# Mutations in a minibinder against Alba

The target was Alba, a DNA/RNA-binding protein from the TACK group of archaea. The binder was a helical protein of 90 residues.

Target sequence: MDIDSPQQKKLDREVADLSRELNTIYIGKKPVMSYVMAIITHFTTTDSKEVVLKARGRAITTAVDVAEIARRRFMKDINVSKVTIGTEEMPSREGEGRARMVSAIEITLTRE

Starting binder sequence: QLSVIQLIKFLKKELEKSNKKPDEEFFEKMFKLLKEMKKEYRKMEKKGGSSDEEVKKIKKEFKELRLLIFRAFFADDVEEDEEWEKEEEQ

A model of the two together, with the target as the first chain:
Amino acid sequence: MDIDSPQQKKLDREVADLSRELNTIYIGKKPVMSYVMAIITHFTTTDSKEVVLKARGRAITTAVDVAEIARRRFMKDINVSKVTIGTEEMPSREGEGRARMVSAIEITLTRE
Amino acid sequence: QLSVIQLIKFLKKELEKSNKKPDEEFFEKMFKLLKEMKKEYRKMEKKGGSSDEEVKKIKKEFKELRLLIFRAFFADDVEEDEEWEKEEEQ
Repeated sequence: MDIDSPQQKKLDREVADLSRELNTIYIGKKPVMSYVMAIITHFTTTDSKEVVLKARGRAITTAVDVAEIARRRFMKDINVSKVTIGTEEMPSREGEGRARMVSAIEITLTRE
Repeated sequence: QLSVIQLIKFLKKELEKSNKKPDEEFFEKMFKLLKEMKKEYRKMEKKGGSSDEEVKKIKKEFKELRLLIFRAFFADDVEEDEEWEKEEEQ
């Protein structure tokens, strides 16, 4: 049941499929310009009119930076059409076993 | 001057030269190539004269380019998210 090669291949495909199908980029610790490049590539290589940036906690600032750089410097036909904020419950990493509450954002970029 | 396919080829070449530590020069080259590719593709769309076979080839190359970019820069994000999610207490 735990076959190494099929598990890794399946995971890579699932992540790629979700990002492509949902037009969603999860913002993490990579350089800001990597996320900007992914946005521009997505809009350039698909017929999609929309990309959603999702971020939690400290990544929220990065998500705003990414959206503004993509819009202002690289694609003037992109607009921020929706911003949603909220709170997500996350499992504790160590010690307490208590869920953590973290801030979250969704930024929707729309192409004219 | 350069065709959409040629521009995609150059984008793939630049991605292959990256060793997962991209610098400002790399991003400048990539964004310039992406901008030119977008321009040429829009020209092709507006003319409407491209063959179905040529469009199909370009779409395949677009998909491959997206996968290459994901693997070059975002595979680690998947590993970090999985590691965090797999830290559930047993």

The site centred on the target helix spanning Met33 to Thr45, with Lys30, Asp47 and Phe74 around it. The starting binder covered it mainly with its second and third helices. All structures and outcomes here came from computation, and no affinity was measured. Each variant was compared with the baseline, the best design up to that point.

## F31I

Phe31, in the binder's second helix, packed against target Met33, Val36, Met37, Ile40 and Phe74. Isoleucine was predicted to improve binding, and this variant became the baseline. Ile31 kept contact with Ile40 and Phe74 as the pose shifted. Binder Glu24 gained a salt bridge to target Arg73, and binder Glu28 and Leu34 met target Phe74 and Thr41 respectively, although binder Arg66 lost a hydrogen bond to Thr45. The smaller hydrophobe may have let the helix settle more favorably.

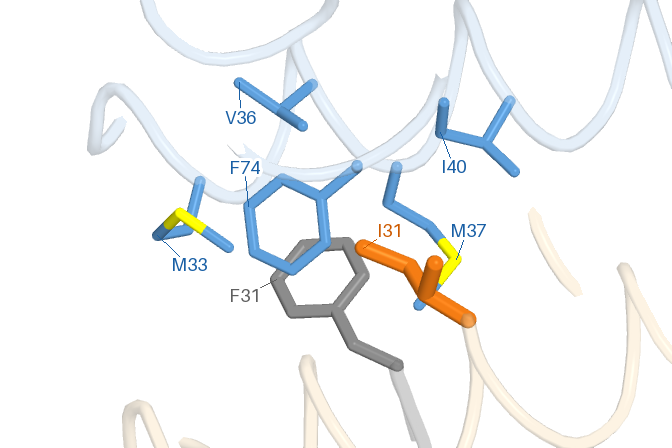
F31I beside target Met33, Val36, Met37, Ile40 and Phe74, with the old side chain gray, the new one orange and target residues blue. Only one of the repeated predictions is pictured each time, with dashes for its possible hydrogen bonds; some don't hold up in repeat predictions, and the text doesn't count them.

## L67V

Leu67, in the binder's third helix, rested on target Asp17. Shortening it to valine was predicted to be harmless, and the baseline stayed. Val67 only grazed target Leu18, which binder Phe70 now packed against, possibly compensating.

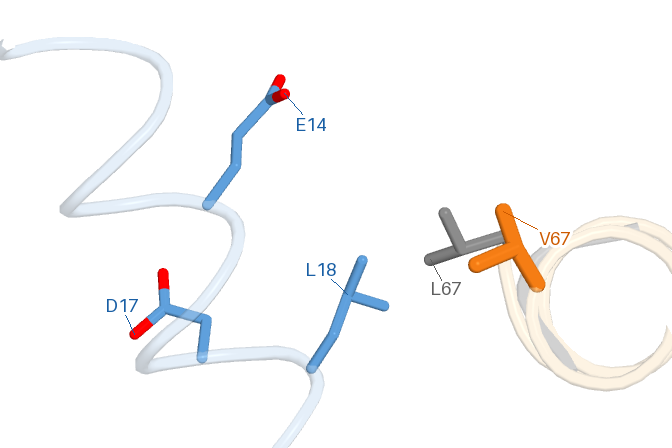
L67V with target Glu14, Asp17 and Leu18.

## E87K

Glu87, in the binder's tail, packed against target Arg58 and formed a salt bridge with it. Reversing the charge left predicted binding about the same, so Glu87 stayed. The pose shifted, and Lys87 lay near the like-charged target Arg56. The original bridge apparently contributed little.

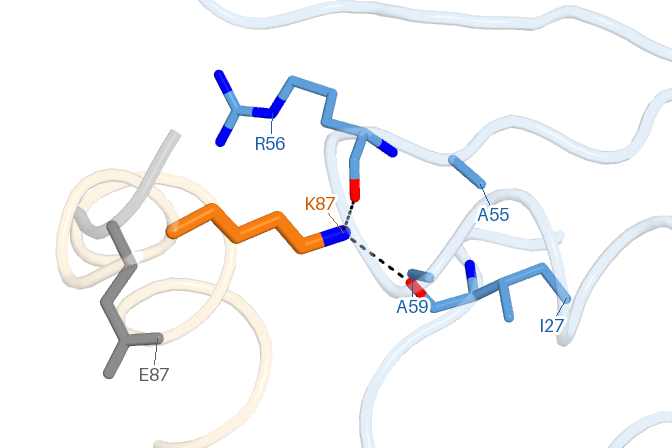
E87K with target Ile27, Ala55, Arg56 and Ala59, the old binder overlaid on the new pose.

## F27L

Phe27, in the binder's second helix, covered target Met33, Ser34 and Met37. Leucine was predicted to diminish binding sharply and was dropped. Leu27 still reached both methionines but missed Ser34, suggesting that this patch needed the ring's broader surface.

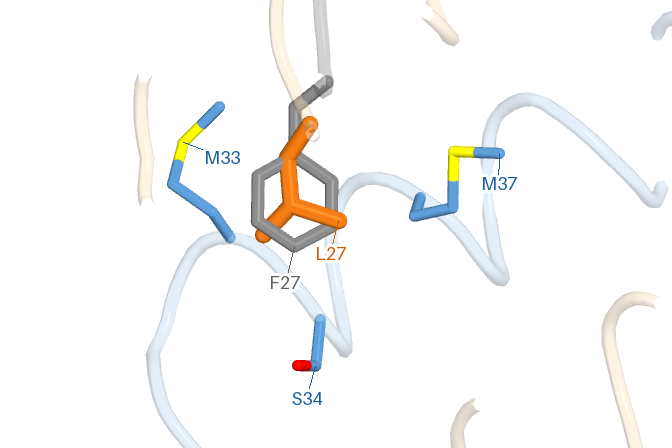
F27L with target Met33, Ser34 and Met37.

## E28N

One residue along, binder Glu28 paired with target Arg73 and packed on target Phe74. Asparagine brought a large predicted loss and was not kept. The variant had no reliable pose, but a shorter, neutral side chain would presumably forfeit the salt bridge.

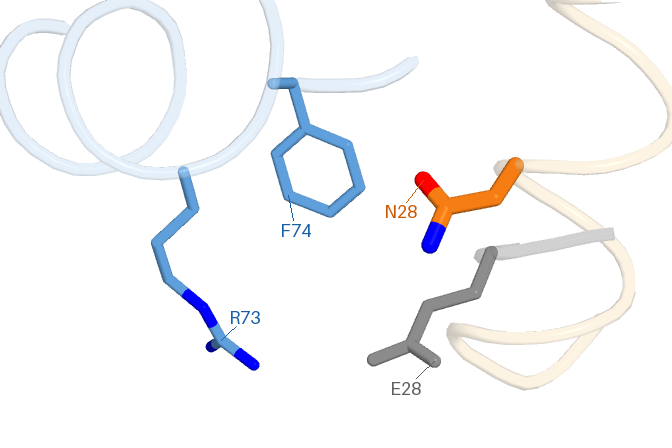
E28N with target Arg73 and Phe74.

## K38Y

Lys38, further along the binder's second helix, packed on target Thr44, hydrogen-bonded to the Thr46 backbone and formed a salt bridge with Asp47, while lying near the positive Arg111. Tyrosine was predicted to be very harmful and was discarded. The binder could not be placed with confidence, perhaps because a rigid, bulky ring did not fit here.

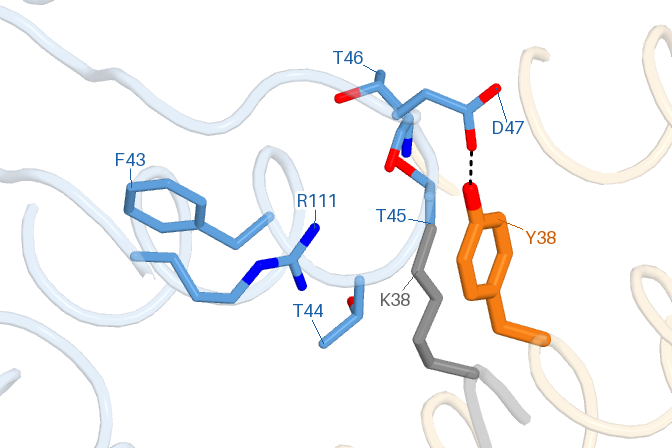
K38Y with target Phe43, Thr44, Thr45, Thr46, Asp47 and Arg111.

## M30H

Met30, in the binder's second helix, lay against target Met37. Histidine was predicted to impair binding severely, so methionine stayed. No dependable pose emerged. A stiff, polar ring was probably a poor substitute for a flexible hydrophobe against methionine.

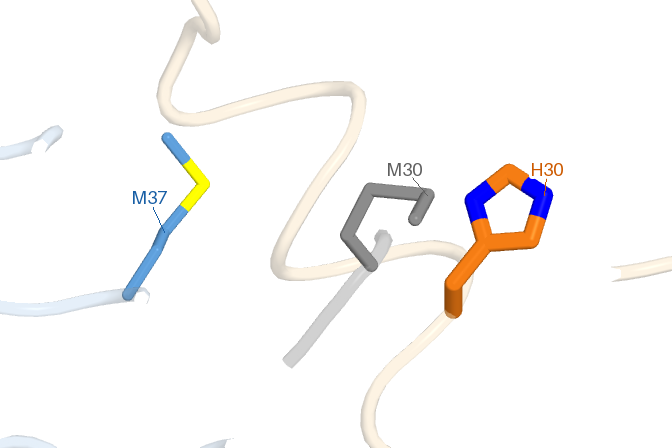
M30H with target Met37.

## R71Y

Arg71, in the binder's third helix, sat near another positive residue, target Arg13. Tyrosine produced a large predicted loss and was rejected. The pose became uncertain, and the contacts offered no explanation, since the mutation removed an apparent repulsion.

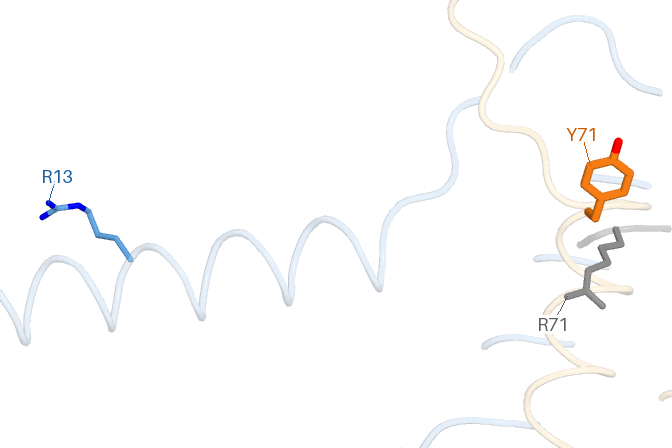
R71Y with target Arg13.

## R71E

This mutation gave the same binder position a charge opposite to that of target Arg13. It was predicted to be harmful, though less so than tyrosine, and Arg71 stayed. Glu71 found no stable partner, and binder Trp84 lost its packing on target Gly28 and Ala59. Arginine may have served the binder's own structure in a way the interface contacts did not reveal.

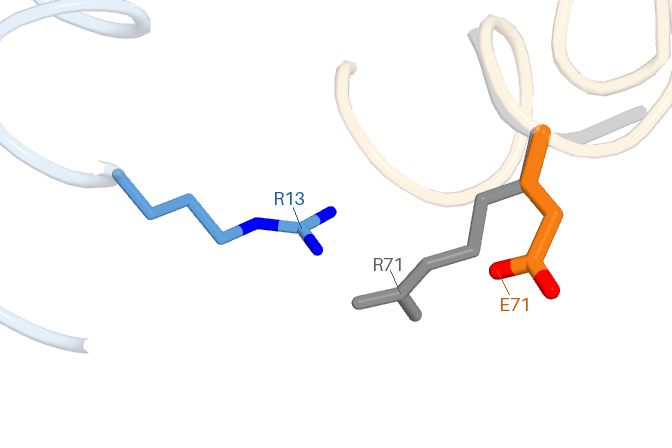
R71E with target Arg13.

## E88Y

Glu88, in the binder's tail, only brushed target Gly57, Arg58 and Val102. Tyrosine made no real difference to predicted binding and was not adopted. The ring packed on target Met101 and Val102, while binder Phe73 lost a backbone hydrogen bond to target Lys30. The changes may have cancelled out, or packing at this edge may have mattered little.

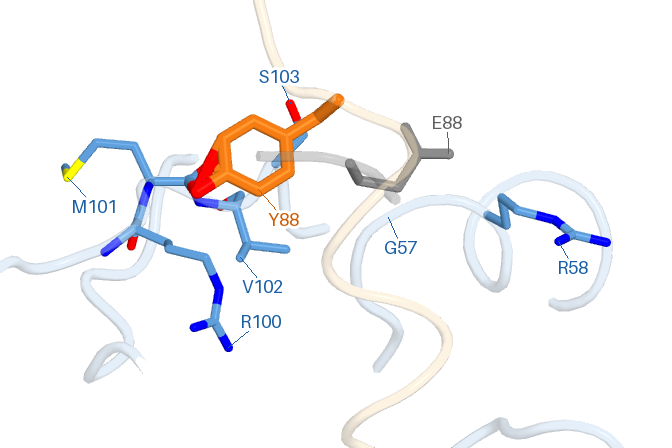
E88Y with target Gly57, Arg58, Arg100, Met101, Val102 and Ser103.

## E24R

Glu24, early in the binder's second helix, formed a salt bridge with target Arg73. Arginine was predicted to diminish binding greatly and was dropped. The model gave no trustworthy pose, plausibly because an attraction had become a repulsion.

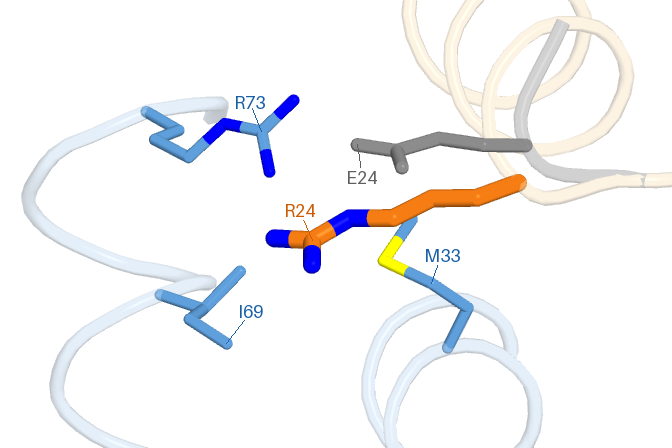
E24R with target Met33, Ile69 and Arg73, the variant overlaid on the earlier pose.

## K38G

Glycine removed the side chain of binder Lys38, which had touched target Thr44, Thr46 and Asp47 and lain near Arg111. This was predicted to boost binding, and the variant became the baseline.

Gly38 made only faint contact with Thr44. Elsewhere, binder Arg66 regained its hydrogen bond to target Thr45, binder Glu24 packed on target Met33, and binder Lys35 packed on target Phe74, while binder Leu34 left Ile40 and Thr44. Relief from Arg111 repulsion could not be the whole reason, because tyrosine had removed the charge too. Limited room at this position would fit both results.

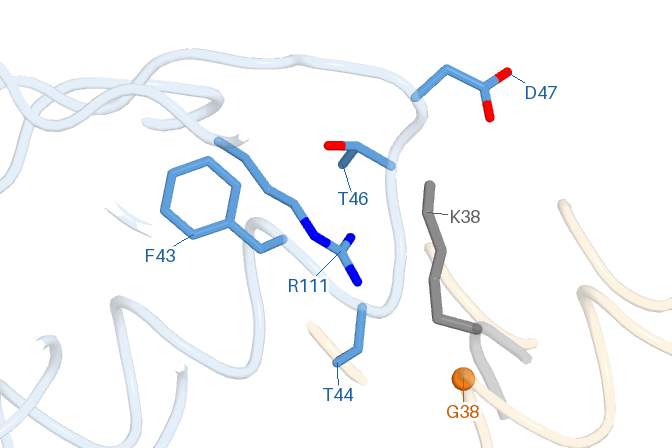
K38G with target Phe43, Thr44, Thr46, Asp47 and Arg111.

## K59L

Lys59, in the binder's third helix, formed a salt bridge with target Asp47. A large predicted loss followed its mutation to leucine, which was not kept. The binder's placement was uncertain. With Lys38 gone, Lys59 may have been especially important as a partner for Asp47.

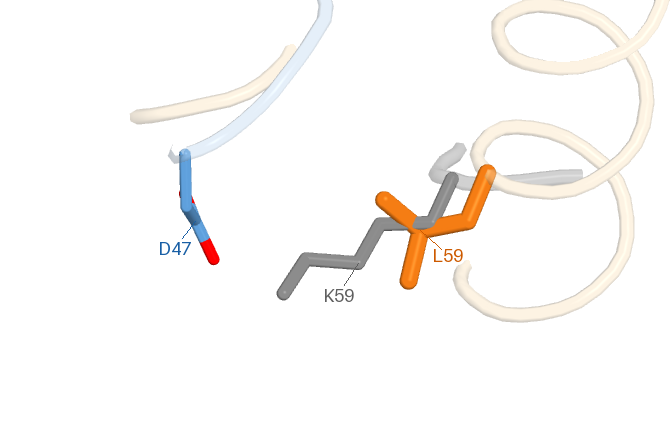
K59L with target Asp47.

## L34D

Leu34, midway along the binder's second helix, packed on target Thr41. Aspartate was predicted to impair binding heavily, so leucine stayed. No reliable pose was found. Burying a charge here would likely be costly, and aspartate also tends to weaken helices.

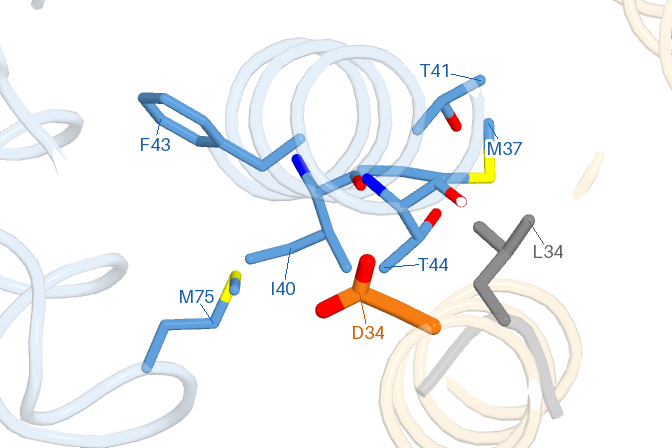
L34D with target Met37, Ile40, Thr41, Phe43, Thr44 and Met75, the variant overlaid on the earlier pose.

## K35E

The neighboring binder Lys35 packed on target Phe74 and hydrogen-bonded to its backbone. Glutamate was predicted to be harmless but offered no gain, and the baseline held. Glu35 kept the packing without the hydrogen bond, suggesting that the bond was dispensable.

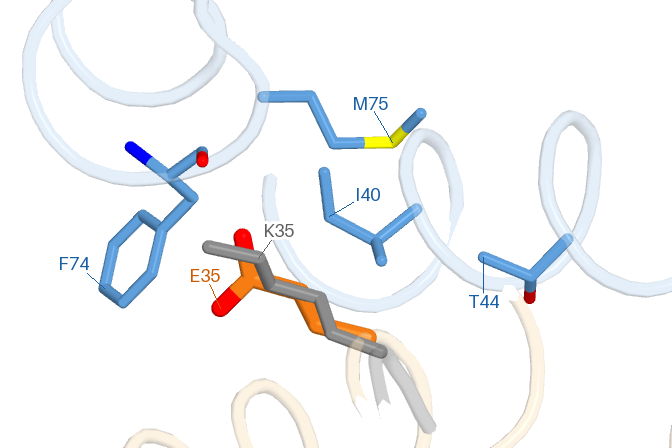
K35E with target Ile40, Thr44, Phe74 and Met75.

## E87P

In this baseline, the binder's tail residue Glu87 formed salt bridges with target Lys29 and Arg58. Predicted binding was essentially unchanged with proline, which was not carried forward. The pose shifted, Pro87 had no lasting target contact, and binder Phe70 reached target Ala16. As with lysine, the result suggested that this position added little.

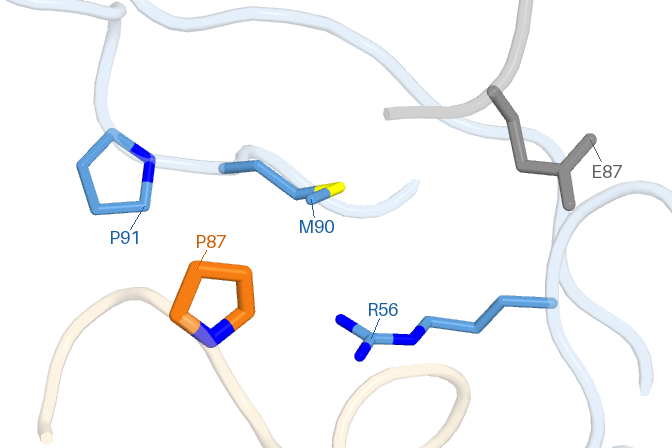
E87P with target Arg56, Met90 and Pro91, the old binder overlaid on the new pose.

## The resulting design

The best design combined F31I and K38G. It showed a large predicted gain over the start, with a confidently modelled interface.

Final binder sequence: QLSVIQLIKFLKKELEKSNKKPDEEFFEKMIKLLKEMGKEYRKMEKKGGSSDEEVKKIKKEFKELRLLIFRAFFADDVEEDEEWEKEEEQ

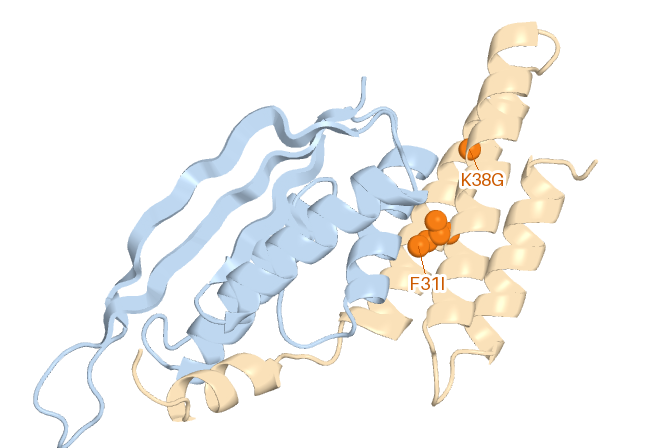
The final complex, with the target pale blue, the binder pale orange and side chains that differ from the start as orange spheres.

## What the predictions favored against Alba

The predictions favored a hydrophobic face on the binder's second helix: aromatic Phe27 over target Met33, Ser34 and Met37, flexible Met30 on Met37, compact Ile31 against Val36, Met37, Ile40 and Phe74, and Leu34 on Thr41. Binder Phe62, Arg66, Ile69, Phe73 and Phe74 also lined the site, but were never mutated.

Around this core, the predictions favored complementary charges, with acidic binder residues 24 and 28 facing target Arg73 and binder Lys59 facing target Asp47. Glycine did best of the residues tried at binder position 38, and arginine did best at 71, for unclear reasons. Binder positions 35, 67, 87 and 88 tolerated the mutations tried without a predicted gain.

The changes to avoid, by these predictions, were shrinking binder Phe27, putting polar or charged groups at 30 or 34, placing a bulky ring at 38, replacing Arg71 with tyrosine or glutamate, and removing or reversing the charges at 24, 28 and 59.